# Fitting a nanobody to a CbiX/SirB domain

The surface covered by this nanobody consisted of a helix, the loop that followed it and a β-strand. It belonged to a CbiX/SirB N-terminal domain-containing protein from Gammaproteobacteria. Every structure and outcome here was computed, and none was measured in an experiment.

Target sequence: MKSLVIVAHGSRRQASNEEVKVLAAKVEQHLPSGFSGVKVAFLELASPSIEATIDACYEEGASEVVVLPYFLSEGTHVAKDVPSEVGKAMDKWPDKKIDIVPHIGSLDSMIDLILSVCTTAD

Starting nanobody: EVQLVESGGGLVQTGGSLRLSCTASGSISSFFIMGWYRQVPGTQYELVAGIWNDGTLKYEDSVKGRFTISRDNAKNTLYLQMNSLKPEDTGMYYCAGRKLRGGYASWGQGTQVTVSS

The two are predicted to dock like this:
């Protein structure tokens, strides 16, 4: 069974962190076959950390972790910081499967999502 | 798929040295992380030394100062220089590499290191 880990930057403003957690809970209600759960991790300024969250997934029996960077663009956090933190888990769990997928802002579906703002009538 | 092959293991006395080599069938620069792992019977794999593509090095505490990991991208080879060997260093040593995206690590077959007292 796979676990999805949504990785956000983290914020001192707790409402921001809670917004991500609420989104994750909604995503969990619609998971496709093969996924057992969704967790949220933060790069900084909030807990839990990326490494601790991945550890928890494997400790709970996941065979695979899929990491989704919840970032709109490929800045330093997406290109370097998130991979660096996931790498610590890769070192710790060498015989477990872990993938970092493209950040959410790069998905083709983002095009449709943005365009949906343009169709406010009819 | 990149294949990894270890060599250089063997029997050595306490205080001796060994150099392990891990040769890849393709470019080792494609790995985000490479490392040497060891397994003693009845245990899980233990990271001995790691090297990241940005040059960051990581060592298990018990080997710091005695072991040196390095790689030669031109020869597609990862090395582990093992000095001041102790009986507790005995085990099967594996080379492994992990791409930034791509699921499972690639593993070699392992090479036995045995340190006699």
């Amino acid at each position: 069974m796979k676990s999805l880990v949504i990785v956000a930057h983290g914020s001192r403003r707790q409402a921001s962190n809670e917004e991500v957690k609420v989104l994750a809970a909604k995503v969990e209600q619609h998971l496709p076959s093969g996924f057992s759960g969704v967790k949220v991790a933060f790069l900084e300024l909030a807990s839990p950390s990326i490494e601790a969250t991945i550890d928890a997934c494997y400790e709970e029996g996941a065979s695979e972790v899929v990491v989704l960077p919840y970032f709109l663009s490929e800045g330093t956090h997406v290109a370097k910081d998130v991979p660096s933190e996931v790498g610590k888990a890769m070192d710790k769990w060498p015989d477990k499967k872990i993938d970092i997928v493209p950040h959410i802002g790069s998905l083709d579906s983002m095009i449709d999502l943005i365009l949906s703002v343009c169709t406010t009538a009819d | 798929e990149v294949q990894l092959v270890e060599s250089g293991g063997g029997l050595v006395q306490t205080g001796g040295s060994l150099r392990l080599s891990c040769t890849a069938s393709g470019s080792i620069s494609s790995f985000f992380i490479m490392g040497w792992y060891r397994q003693v019977p009845g245990t899980q794999y233990e990271l001995v030394a790691g090297i990241w593509n940005d040059g960051t090095l990581k060592y298990e505490d018990s080997v710091k100062g005695r072991f040196t990991i390095s790689r030669d991208n031109a020869k597609n080879t990862l090395y582990l220089q093992m000095n001041s060997l102790k009986p507790e260093d005995t085990g099967m040593y594996y080379c492994a590499g992990r791409k930034l995206r791509g699921g499972y690590a690639s593993w070699g077959q392992g090479t036995q290191v045995t340190v006699s007292s």

Residues are numbered sequentially along each chain, without an antibody numbering scheme. In the starting model, the binder's CDR1 and CDR2 loops met the target helix between Pro83 and Met90. CDR3 ran along the target strand from Lys97 to Ile100, and framework residues lay against the target's Asp91 and Pro94. A script chose the mutations, and each variant was made from, and compared with, the best design so far.

1. The mutation p.Arg98Pro, in CDR3, was computed to be strongly unfavorable. The arginine had rested against target Met90 and hydrogen-bonded to the backbone of Trp93, Pro94 and Lys96 in the target loop. With proline, the nanobody could not be placed reliably. Proline donates no hydrogen bonds and restricts the backbone, and either property may have mattered. The starting design was kept.

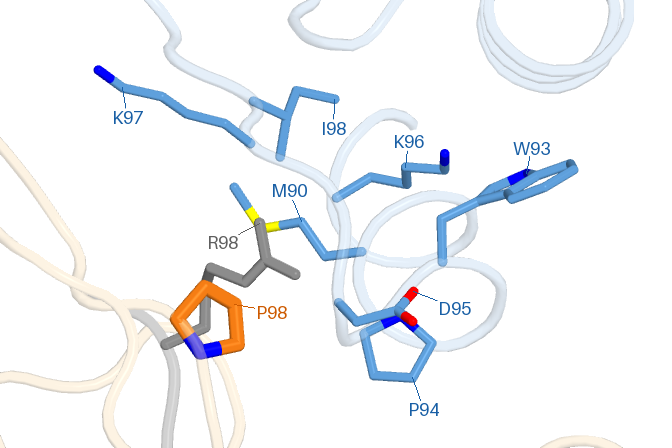
The p.Arg98Pro variant laid onto the earlier pose, with the old side chain in gray, the new one in orange and target residues, including Met90, Trp93, Pro94 and Lys96, in blue. Each close-up shows one of several predicted models, with close polar atoms joined by dashes; the text follows the consensus of the predictions, so the two can differ.

2. With p.Leu100Gly, also in CDR3, the design was far inferior by the score. Leucine had made a nonpolar contact with target Pro83, and the variant had no dependable pose. Glycine probably gave up that contact while making the loop more flexible.

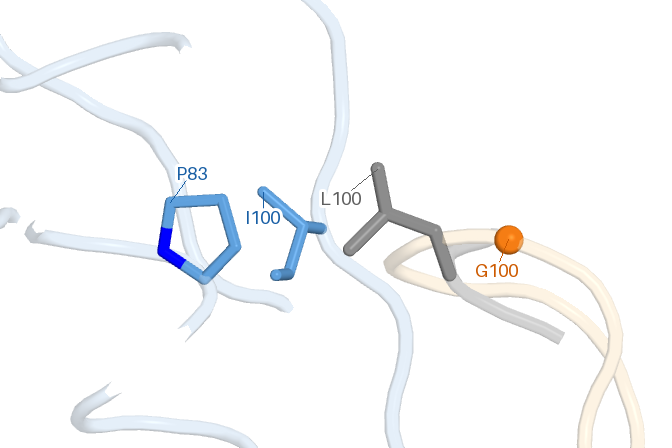
The p.Leu100Gly variant overlaid on the earlier pose, beside target Pro83 and Ile100.

3. Further along CDR3, p.Gly102Asn was computed to be highly unfavorable. The glycine backbone had formed a hydrogen bond to target Asp99, whereas the variant's placement was uncertain. Glycine can adopt backbone angles that are difficult for other residues, so the loop may have relied on that freedom.

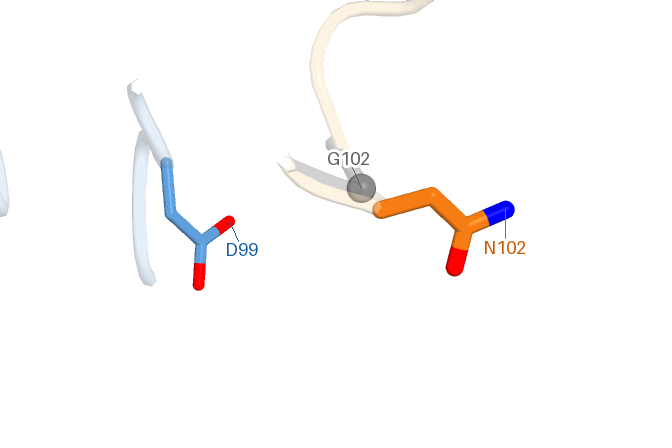
The site of p.Gly102Asn, with target Asp99.

4. The CDR3 variant p.Arg101Tyr was much inferior to the starting design by the score. Arginine had lain against target Val101 and Pro102, and no trustworthy arrangement emerged with tyrosine. A rigid ring may have been unable to follow the surface as the flexible arginine had, although the loss of charge could also have contributed.

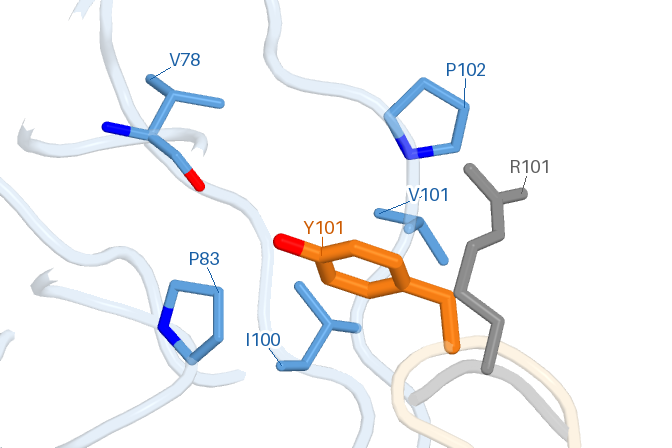
The p.Arg101Tyr variant superimposed on the earlier pose, near target Ile100, Val101 and Pro102.

5. In CDR1, p.Phe32His was computed to be very unfavorable. Phenylalanine had covered Pro83 on the target helix, and the histidine variant found no convincing position. Aromatic rings often sit well against proline, but the smaller, more polar imidazole was perhaps a poor match for this nonpolar patch.

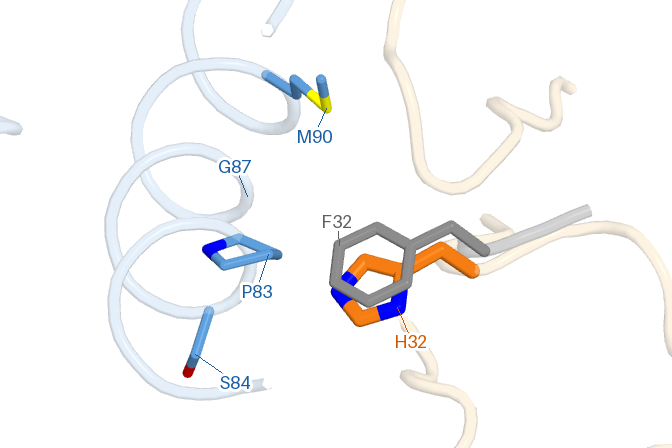
The mutation p.Phe32His, with target Pro83, Ser84, Gly87 and Met90.

6. Back in CDR3, p.Arg98Val was inferior by a wide margin in the score. The modelled complex was too uncertain to assign new contacts. Valine is nonpolar, which might suit target Met90, but it has neither the reach nor the donors with which arginine had bonded to the target loop.

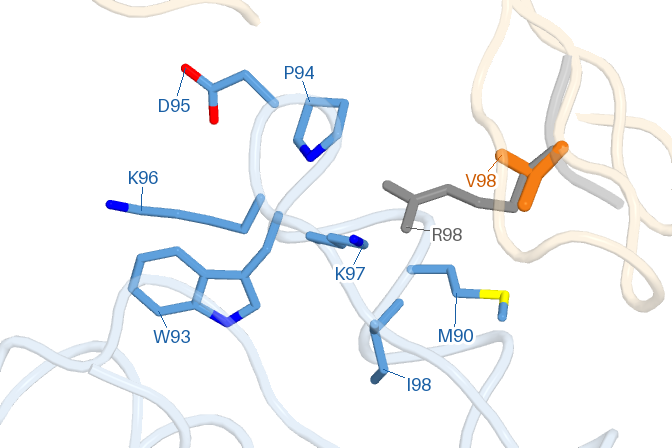
The p.Arg98Val variant laid onto the earlier pose, with target Met90 and Trp93 through Ile98.

7. At the same position, p.Arg98His was computed to be strongly unfavorable. Arginine's bonds to the target backbone gave way to an unresolved pose. Histidine can donate a hydrogen bond, so polarity alone seemed insufficient. Arginine's length and its broad, charged guanidinium group were plausibly what suited this loop.

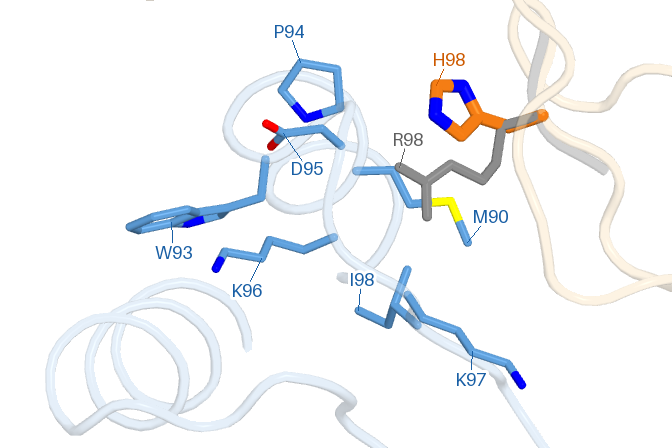
The p.Arg98His variant overlaid on the earlier pose, near target Met90, Trp93, Pro94 and Lys96.

8. By the score, the CDR3 variant p.Gly103Ala was far inferior. Glycine had paired backbone to backbone with target Ile98, and its backbone had also bonded to target Asp99. Alanine left the docking uncertain. Such pairing brings two chains close together, and even a methyl group may have crowded the strand or altered the loop's shape.

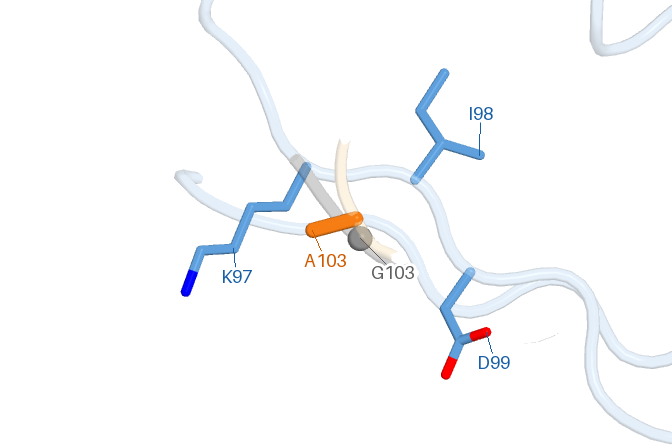
The mutation p.Gly103Ala, beside target Lys97, Ile98 and Asp99.

9. The mutation p.Gly103Ser was computed to be highly unfavorable. No reliable pose showed whether glycine's bonds to the target strand survived. A hydroxyl group evidently did not compensate, which suggested that the difficulty lay in having a side chain at all.

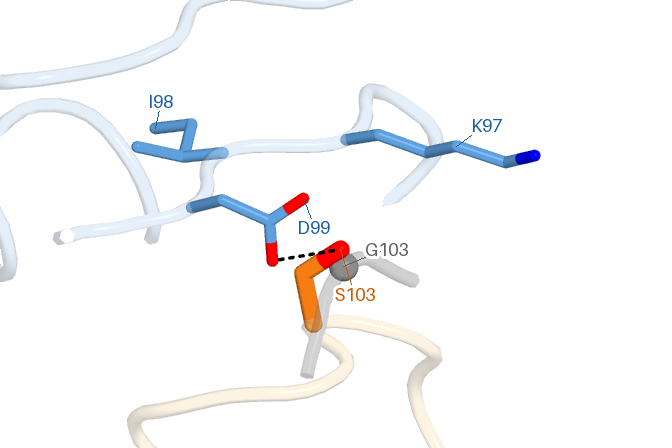
The site of p.Gly103Ser, with target Lys97 through Asp99.

10. In CDR1, p.Phe32Leu was inferior by the score, though less severely than histidine had been. The ring that had met target Pro83 was gone, and the binder's position was again doubtful. Leucine's nonpolar character may have softened the loss, while its branched shape could not replace a flat aromatic face.

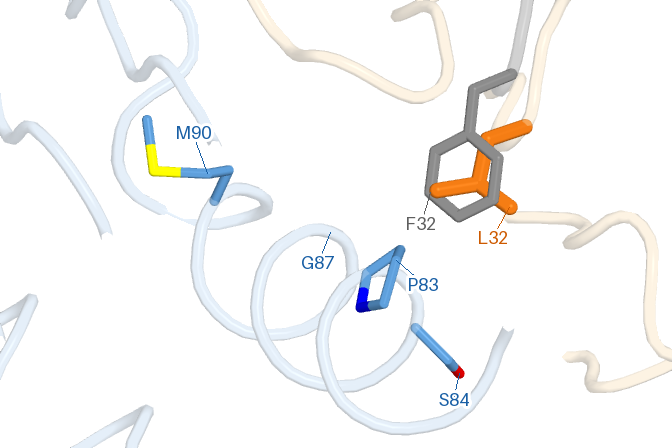
The mutation p.Phe32Leu, facing target Pro83, Ser84, Gly87 and Met90.

11. The CDR3 mutation p.Gly103Phe was computed to be very unfavorable. Where glycine had fitted against target Ile98 and Asp99, phenylalanine yielded no credible complex. Small, polar and aromatic replacements had now fared alike, consistent with a need for glycine's compactness or backbone freedom.

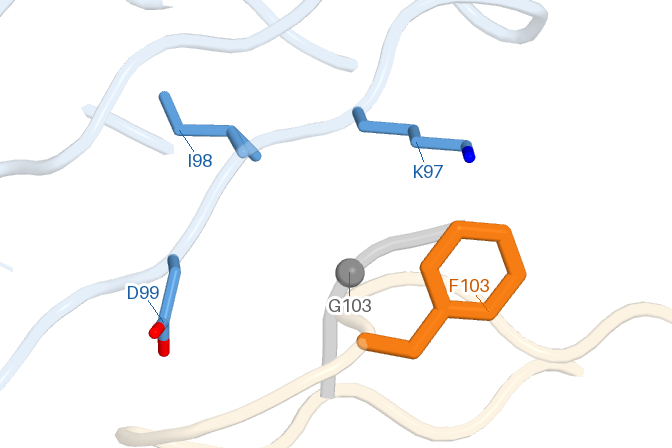
The site of p.Gly103Phe, alongside target Lys97, Ile98 and Asp99.

12. One residue earlier, p.Gly102Tyr gave a variant that was much inferior by the score. Its pose was too unsure to reveal the fate of the backbone bond to target Asp99. As with asparagine, a side chain here may have disturbed the path of CDR3. The starting nanobody remained the best design so far.

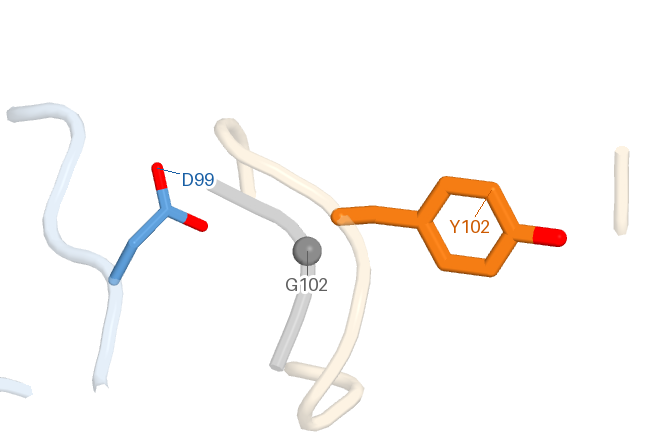
The p.Gly102Tyr variant superimposed on the earlier pose, with target Asp99.

13. In CDR1, p.Ile33Ala was computed to be strongly favorable. Isoleucine had pressed against target Gly87 and Met90, whereas alanine only grazed Gly87. Meanwhile, binder Phe32 gained contact with target Gly87, and binder Asp54 settled against target Ser84, hydrogen-bonding to it through its own backbone. The bulky isoleucine had probably held the neighboring residues away from the helix, so trimming it let them approach. This variant became the best design so far.

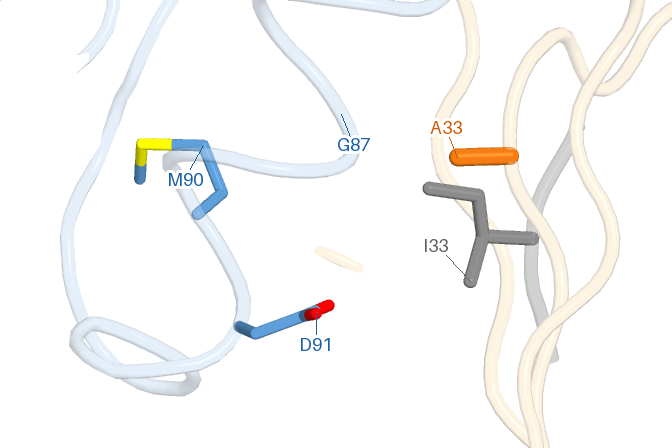
The mutation p.Ile33Ala, opposite target Gly87, Met90 and Asp91.

14. Added to the Ala33 design, p.Phe32Met was far inferior by the score. Methionine touched the same target residues as phenylalanine had, namely Pro83, Gly87 and Ile100, and the backbone of binder Gly102 even gained a bond to target Asp99. These contacts did not explain the drop, although a flexible chain may have filled the site less well than a ring. The mutation was discarded.

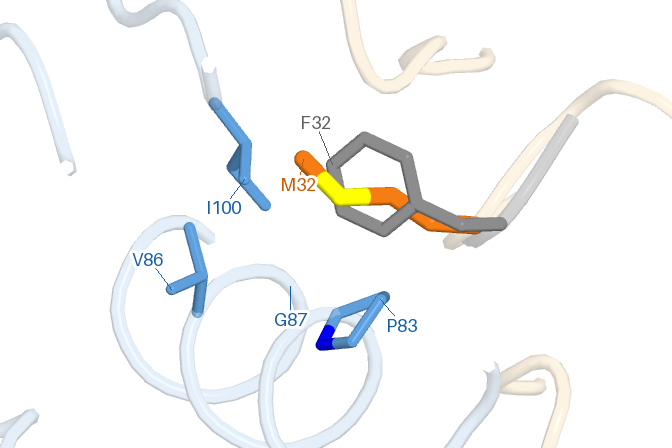
The site of p.Phe32Met, among target Pro83, Val86, Gly87 and Ile100.

15. At that same position, p.Phe32Tyr was computed to be favorable. Tyrosine retained the contacts with target Pro83, Gly87 and Ile100. It preserved the six-membered aromatic ring that histidine, leucine and methionine lacked, which may be why it fitted, but no new hydrogen bond accounted for its advantage over phenylalanine. Tyr32 was carried forward with Ala33.

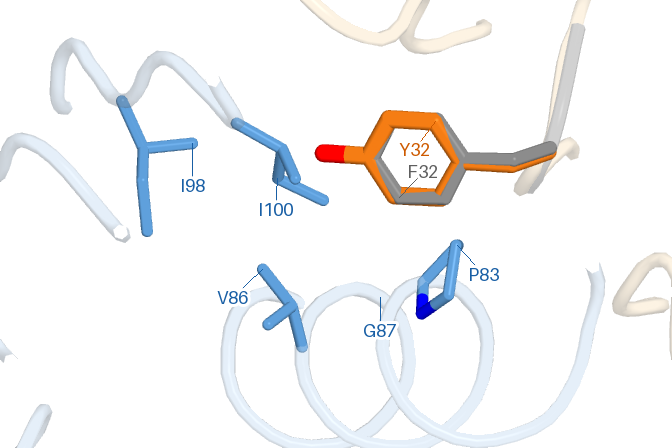
The mutation p.Phe32Tyr, with target Pro83, Val86, Gly87, Ile98 and Ile100.

16. In CDR2, p.Trp52Tyr was superior by the score to the best design so far. Tryptophan had lain across target Ser84, Gly87 and Lys88, with a hydrogen bond to the Gly87 backbone. Tyrosine covered the same residues, also reached target Asp91 and bonded to that instead. Nearby, binder Asn53 switched from a side-chain bond to a backbone bond with target Ser84. A phenolic hydroxyl is a good partner for a carboxylate, which may explain the gain. Tyr52 joined Tyr32 and Ala33.

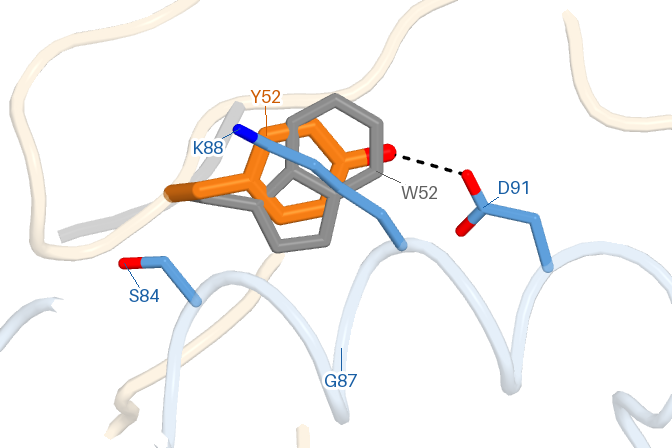
The site of p.Trp52Tyr, with target Ser84, Gly87, Lys88 and Asp91.

17. In CDR3, p.Leu100Gln was computed to be about neutral. Glutamine lost leucine's contact with target Pro83 but still lay against target Ile100 and kept the backbone pairing with it. Binder Ala33 also gained contact with target Gly87. Taken with the glycine result on the starting design, this suggested that a substantial side chain mattered more here than a strictly nonpolar one. Leucine was retained.

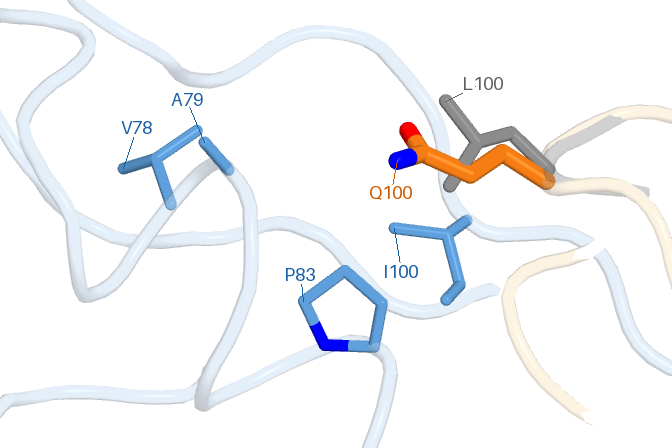
The mutation p.Leu100Gln, near target Val78, Ala79, Pro83 and Ile100.

The best design overall combined p.Phe32Tyr, p.Ile33Ala and p.Trp52Tyr. It was far superior to the start by the score, and its interface was predicted with confidence.

Final sequence: EVQLVESGGGLVQTGGSLRLSCTASGSISSFYAMGWYRQVPGTQYELVAGIYNDGTLKYEDSVKGRFTISRDNAKNTLYLQMNSLKPEDTGMYYCAGRKLRGGYASWGQGTQVTVSS

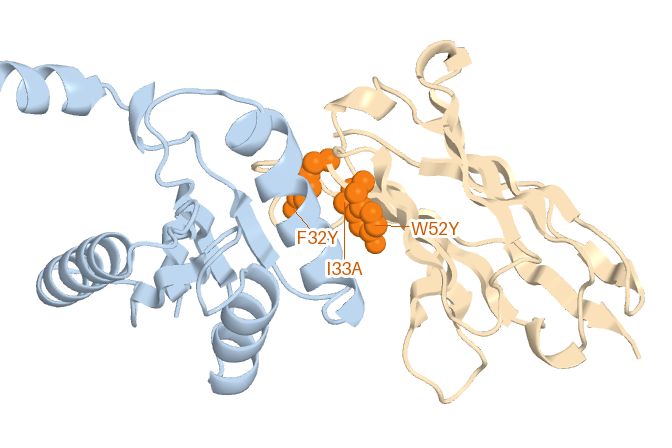
The whole final complex, with the target in pale blue, the binder in pale orange and the side chains that differ from the start as orange spheres.

Along the target helix, the predictions favored a small residue flanked by aromatic rings. Alanine suited binder position 33, opposite target Gly87. Tyrosine did best at position 32, over target Pro83, Val86, Gly87 and Ile100, and at position 52, where it bonded to target Asp91. Binder Asp54 and Lys58 formed modelled salt bridges with target Lys88 and Asp91, respectively, though no variant tested their contribution.

Along the target loop and strand, the predictions favored the original CDR3: arginine at 98 to reach the loop's backbone, leucine or glutamine at 100, arginine over tyrosine at 101, and glycines at 102 and 103 beside the strand. They argued against shortening binder Arg98, removing the side chain at 100, adding one at either glycine, keeping a bulky isoleucine at 33 or giving up the six-membered ring at 32.